Client: The target is a bacteriocin immunity protein from Streptococcus.

Target sequence: MIDIKTNKTLLGQIETILNTQLLSVQELAILKHAQTALQHDEYLLKVIAYLKQELSPLAISNSLTPEVSGLFLEINRQHPVTRAAAIWNFLVPKTK

Starting minibinder: MSDEEIIEILERIFYIIDDIAMYVIKNKGEGISDEIKRRLIEIARIAYRIGYRFIEEFLRRRLN

Co-folded model of the target and the binder:
């Protein structure tokens, strides 16, 4: 079971995949971007939205490696689309 | 059509896209032709592009 409920746990899972798995060029670029965003304290739900947006085309084309497929499935299980989540998919969250 | 109705429609579209992507993973790409996969990818990319612009504009009007 992958734990992705916080910036720290998601970052840990991404780093584990980056350090242990052979990834496609597309998968590597996507996960490196997410890693950087999490390291700079980007909001969790914004990173989740990014991952869904970029990984969904690869999932639909059956182009994800097994470990990234597992991550994608857990992202959708732990962060399903809801009205709040859909808003977060497109937000740059800034408090005013 | 109100902004709230449009947001609800976008949420439903994203829910369907996520379900399709999960279905393909769980079925290892079987049961859907390559042509249909390409069309679904195009729909997903269009939906994300339009949805991002619409939600950003909606929030700009409501929050700023």
């Amino acid at each position: 079971m992958i734990d992705i409920k916080t910036n720290k746990t998601l970052l840990g899972q991404i780093e584990t995949i980056l350090n242990t798995q052979l990834l496609s060029v597309q998968e590597l670029a996507i996960l490196k971007h997410a890693q950087t965003a999490l390291q700079h304290d980007e909001y969790l739900l914004k990173v989740i939205a990014y991952l869904k947006q970029e990984l969904s085309p690869l999932a639909i084309s059956n182009s994800l490696t097994p470990e990234v497929s597992g991550l994608f499935l857990e992202i959708n299980r732990q962060h399903p689309v809801t009205r709040a989540a859909a808003i977060w998919n497109f937000l740059v969250p800034k408090t005013k | 059509m109100s902004d709230e109705e449009i947001i609800e429609i976008l949420e439903r579209i994203f829910y369907i896209i996520d379900d399709i992507a999960m279905y393909v993973i769980k079925n290892k790409g079987e049961g859907i032709s390559d042509e249909i996969k390409r069309r679904l990818i195009e729909i997903a990319r269009i939906a994300y592009r339009i949805g991002y612009r619409f939600i950003e504009e909606f929030l700009r009007r409501r929050l700023n």

Consultant: All structures and outcomes here come from computation, not from experiment.

Client: The first trial is L59N. Binder Leu59, in helix 2, rests against target Leu91. Does the variant retain less affinity than the starting design?

Consultant: No, predicted affinity is about the same, so the start remains the incumbent. Asn59 makes no lasting contact, suggesting that the leucine contributes little.

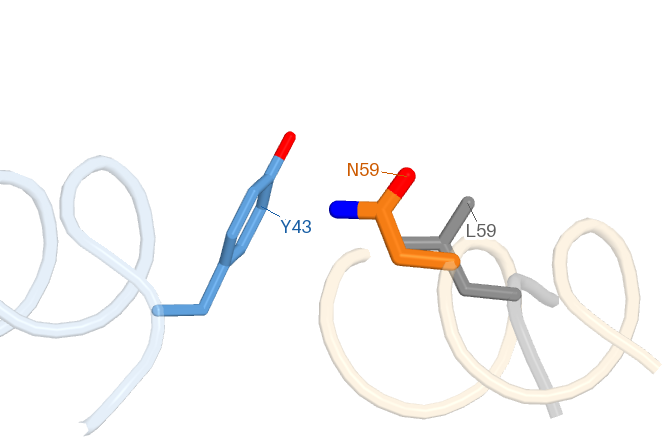
L59N near target Tyr43, with the old binder overlaid on the new pose; the old side chain is gray, the new one orange and target residues blue. Here and below, any dashes link polar atoms that lie close in one sampled model; a bond that most other predictions lack is treated as absent in the text.

Client: Binder Gly29, in a loop, grazes target Asn62. Is G29Y favourable for binding?

Consultant: No, it is predicted to be unfavourable. The variant cannot be placed reliably, so its contacts are unknown. The loop may need glycine's flexibility or small size.

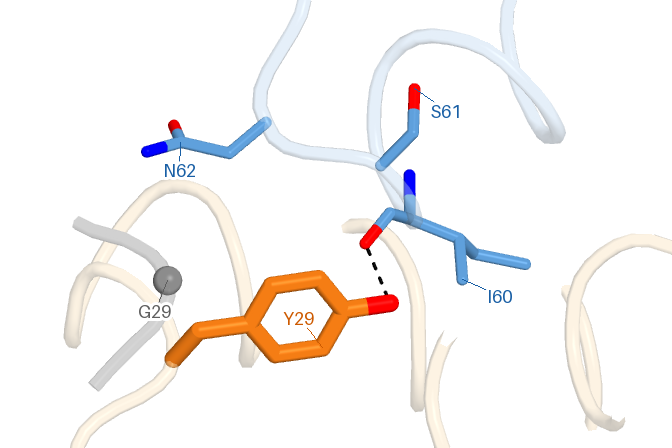
G29Y beside target Ile60, Ser61 and Asn62.

Client: N64Q changes the binder's last residue, which has no stable target contact. Keep, cut or indifferent?

Consultant: Indifferent; modelled binding is flat. Gln64 finds no partner either, as seems reasonable for a similar amide on a free end.

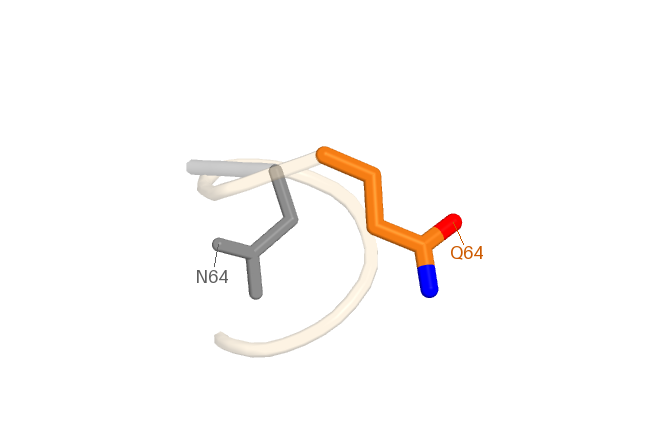
N64Q, with the old binder overlaid on the new pose and no target residue close enough to draw.

Client: Binder Ile25, in helix 1, nestles among target Ala59, Ser69, Phe72 and Leu73. Does I25H hold the target more firmly?

Consultant: No, about as firmly in the prediction. His25 hydrogen-bonds to target Ser69 and the Ala59 backbone, and touches Ala59, Leu64, Phe72 and Leu73. Binder Met22 shifts from target Leu73 to Phe72, while binder Asp18 and Ala21 lose packing, which may offset the new bonds.

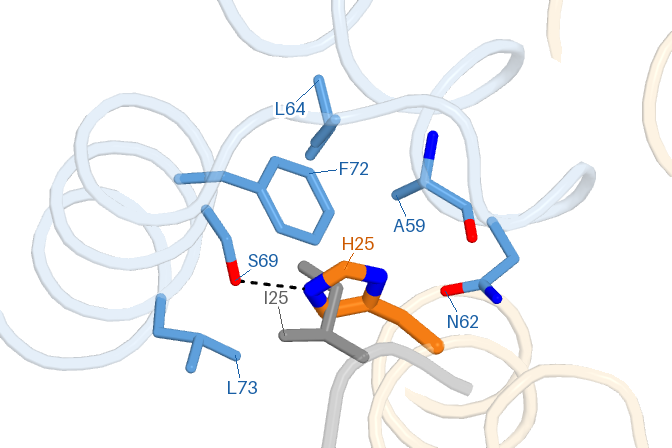
I25H among target Ala59, Leu64, Ser69, Phe72 and Leu73.

Client: L59V shortens the binder leucine lying against target Leu91. Does this variant retain less affinity than the incumbent?

Consultant: No, computed affinity is much the same. Val59 still reaches Leu91, though the asparagine result suggests that this contact is dispensable anyway.

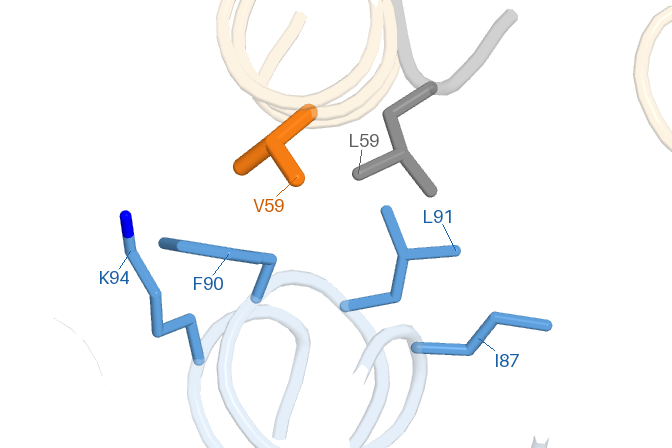
L59V near target Ile87, Phe90, Leu91 and Lys94.

Client: Binder Arg45, in helix 2, leans on target Pro57. Is R45W a favourable replacement?

Consultant: It is predicted to be neutral. Trp45 has no persistent contact, so the large ring apparently adds nothing, and losing the proline contact seems to cost little.

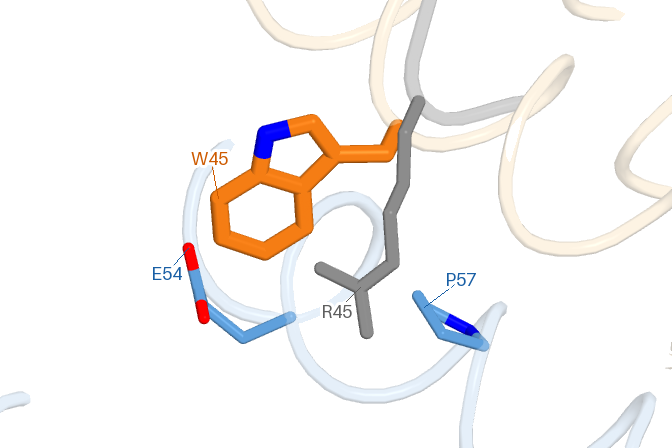
R45W near target Glu54 and Pro57.

Client: The next trial pairs K28N with F58Y. Binder Lys28, in the loop, hydrogen-bonds through its backbone to target Asn62; binder Phe58, in helix 2, has no stable contact. Keep, cut or indifferent?

Consultant: Keep; predicted binding improves, and both enter the incumbent. Asn28 preserves the backbone bond, Tyr58 remains unengaged, and binder Tyr52 gains contact with target Gln53. These contacts do not clearly explain the gain, and neither replacement can be credited alone.

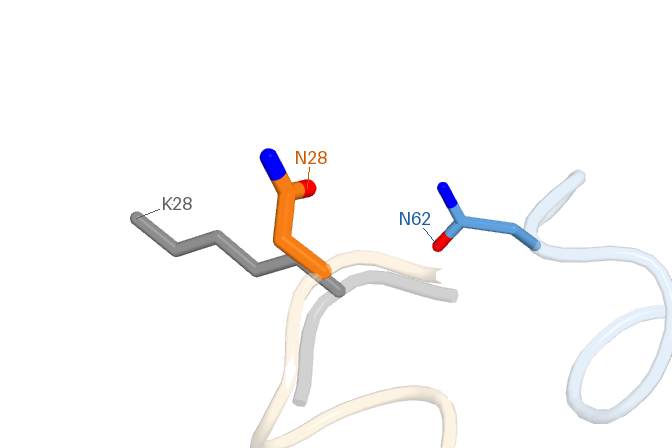
K28N beside target Asn62.

Client: L59E puts a charge where binder Leu59 meets target Leu91. Is the target bound more firmly than with the new incumbent?

Consultant: No, just as firmly, as modelled. Glu59 lies against target Trp88 and Val92, and binder Ile55 also meets that tryptophan. With amide, branched and acidic side chains all tolerated, position 59 looks undemanding.

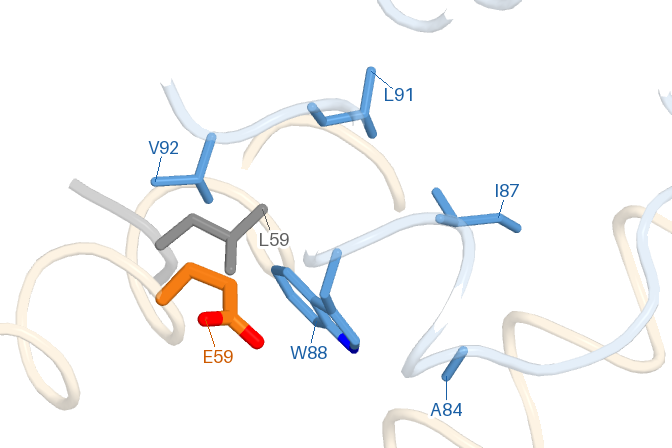
L59E near target Trp88, Leu91 and Val92.

Client: Now E4N with A44K. Binder Glu4, in helix 1, has no lasting contact, and binder Ala44, in helix 2, brushes target Ile60. Does the variant retain less affinity?

Consultant: Yes, it is predicted to retain less, and no dependable pose emerges. A long, charged lysine may crowd the interface, but its effect cannot be separated from that of E4N.

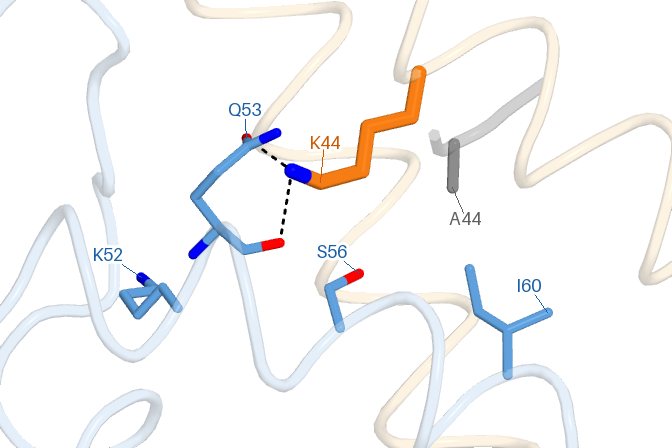
A44K near target Lys52, Gln53, Ser56 and Ile60.

Client: Binder Ile55, in helix 2, touches target Phe90 in the starting design but has no steady partner in the incumbent. Is I55M favourable?

Consultant: Neither favourable nor harmful, by prediction. Met55 also stays unengaged, which probably explains why nothing changes.

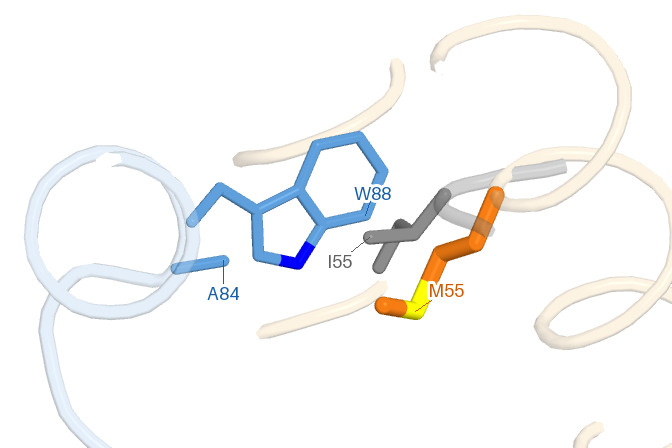
I55M near target Ala84 and Trp88.

Client: I55F gives that same unengaged binder position a ring. What is your call?

Consultant: Indifferent; computed binding is level. Phe55 reaches target Trp88, but this aromatic contact seems to bring no net benefit.

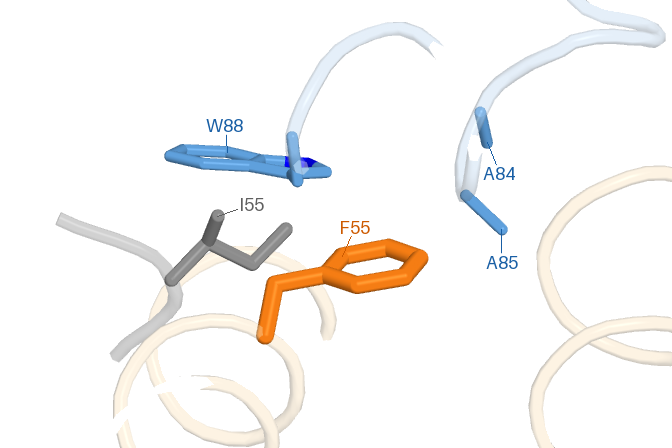
I55F near target Ala84, Ala85 and Trp88.

Client: I25L moves a branch of the binder side chain seated among target Ala59, Ser69, Phe72 and Leu73. Does it bind more firmly?

Consultant: No, less firmly in the prediction, and its placement is uncertain. Leucine matches isoleucine in size and is similarly hydrophobic, so shape is the likely issue.

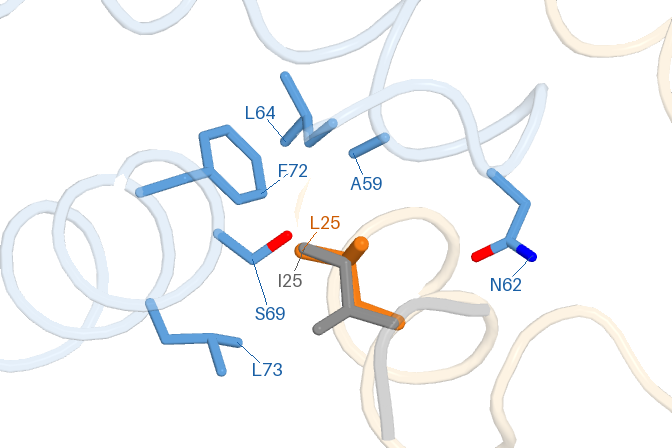
I25L among target Ala59, Ser69, Phe72 and Leu73.

Client: I25F replaces binder Ile25 with phenylalanine in that same pocket. Does it retain less affinity?

Consultant: Yes, far less is predicted, with no trustworthy pose to inspect. The ring may be too bulky, whereas the tolerated histidine is smaller and can form hydrogen bonds.

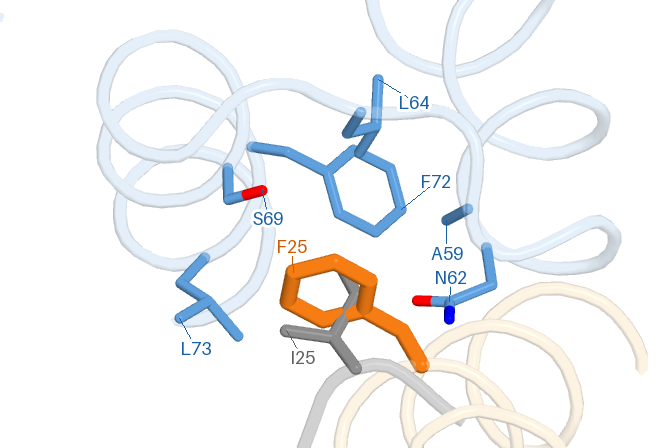
I25F among target Ala59, Ser69, Phe72 and Leu73.

Client: A44S adds a hydroxyl to binder Ala44, which only skims target Ile60. Is that favourable?

Consultant: Neutral, as modelled. Ser44 hydrogen-bonds to target Ser56 and binder Tyr48 meets target Lys52, but binder Lys37 loses contact with target Ile60. The new bond may merely repay the cost of taking a hydroxyl out of water.

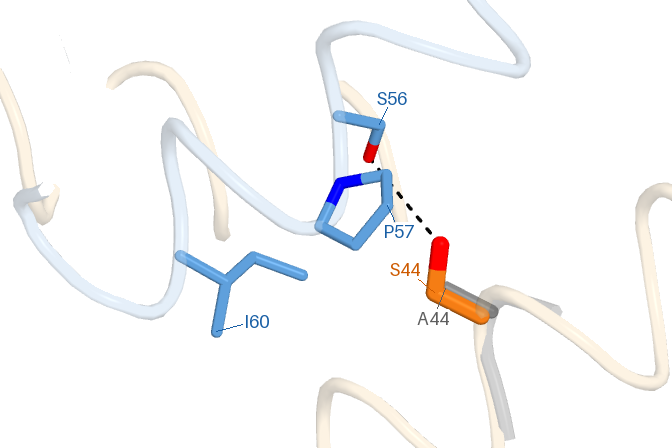
A44S beside target Ser56, Pro57 and Ile60.

Client: Binder Ile41, in helix 2, presses against target Pro57, Ile60 and Ser61. Is I41A a keep, a cut or indifferent?

Consultant: Keep; predicted binding improves, making this the incumbent. Ala41 still touches target Pro57 and Ile60. Binder Asp18 gains a hydrogen bond to target Ser56, binder Ala21 meets that serine, and binder Ile20 reaches target Ile60, although binder Asn28 loses its backbone bond to target Asn62. The smaller side chain probably lets helix 1 settle against the target.

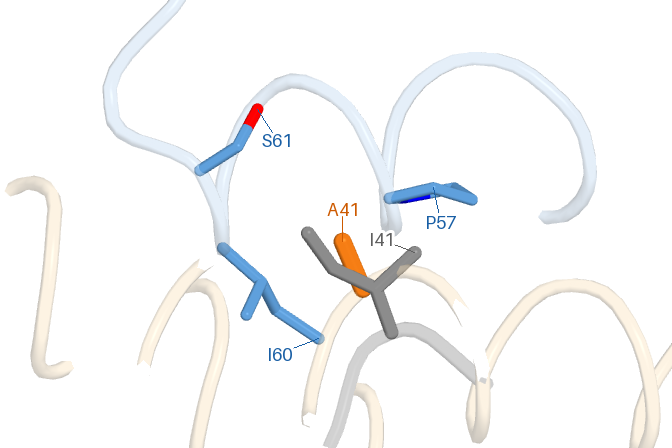
I41A beside target Pro57, Ile60 and Ser61.

Client: Binder Tyr52, in helix 2, now lies against target Ala49 and Gln53. Does Y52N leave the target bound more firmly?

Consultant: Yes, more firmly by prediction, and it joins the incumbent. Asn52 hydrogen-bonds to target Gln53 and the Ala49 backbone. Binder Arg49 gains a salt bridge with target Glu54, and binder Glu11 and Tyr48 meet target Val81 and Lys52, respectively. Binder Asp18 loses its bond to target Ser56, and binder Lys26 parts from target Leu73. A short amide seems to suit this polar patch better than a large ring.

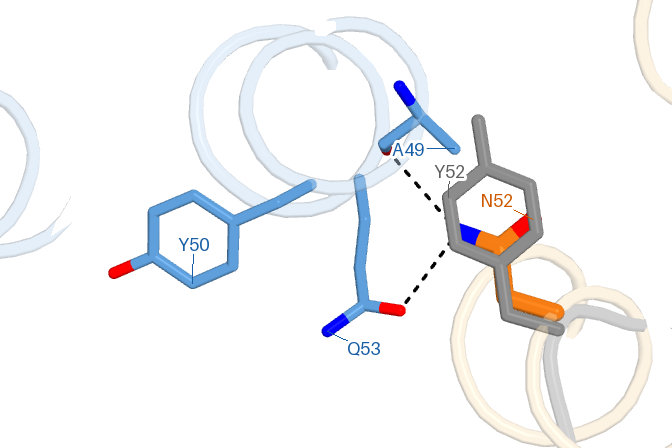
Y52N near target Ala49, Tyr50 and Gln53, with the old binder overlaid on the new pose.

Client: I55E puts an acid in place of binder Ile55, which still lacks a stable contact. Does the variant retain less affinity?

Consultant: No, expected affinity is about the same. Glu55 hydrogen-bonds to target Asn89 and touches Phe90, and binder Ile7 meets target Ile87. However, binder Asp18 and Met22 lose target Asn76, and binder Tyr48 loses target Lys52, so gains and losses may cancel.

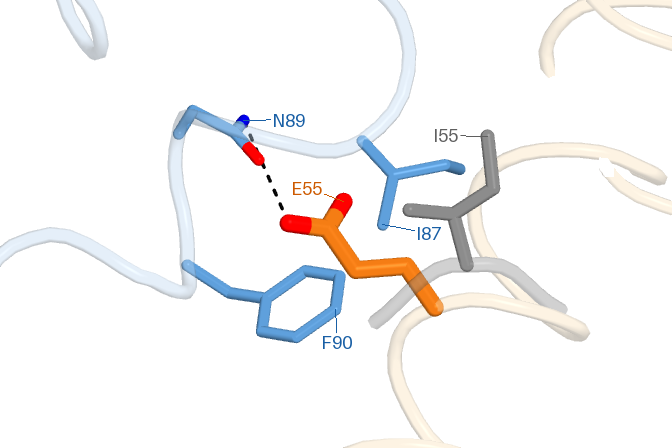
I55E near target Ile87, Asn89 and Phe90, with the old binder overlaid on the new pose.

Client: Which design ranks best overall?

Consultant: The one carrying K28N, I41A, Y52N and F58Y. Its predicted binding is far better than the start's, and its interface is modelled with confidence.

Final sequence: MSDEEIIEILERIFYIIDDIAMYVIKNNGEGISDEIKRRLAEIARIAYRIGNRFIEEYLRRRLN

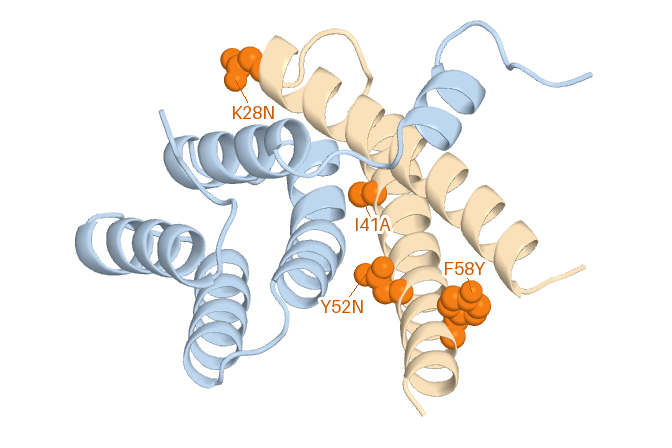
The final complex, with the target pale blue, the binder pale orange and side chains that differ from the start as orange spheres.

Client: What does this target want from a binder?

Consultant: On binder helix 1, the predictions favor a closely fitted hydrophobic face. Ile25 fills the pocket formed by target Ala59, Ser69, Phe72 and Leu73, while binder Ile20, Ala21, Met22 and Val24 together cover target Ile60, Phe72 and Leu73. Binder Phe14 rests on target Val81, and binder Asp18 pairs with target Lys52. Of these binder positions, only 25 is probed by replacements.

On helix 2, they favor a small residue at 41, against target Pro57 and Ile60, and a short hydrogen-bonding amide at 52, facing target Ala49 and Gln53. Binder Arg49 supplies a positive charge opposite target Glu54. Binder Asn28 and Tyr58 are supported only as a pair.

They argue against leucine and especially phenylalanine at binder position 25, tyrosine at 29, and the combination of E4N and A44K. The replacements tried at 45, 55, 59 and 64 leave predicted binding about level, even where they add contacts.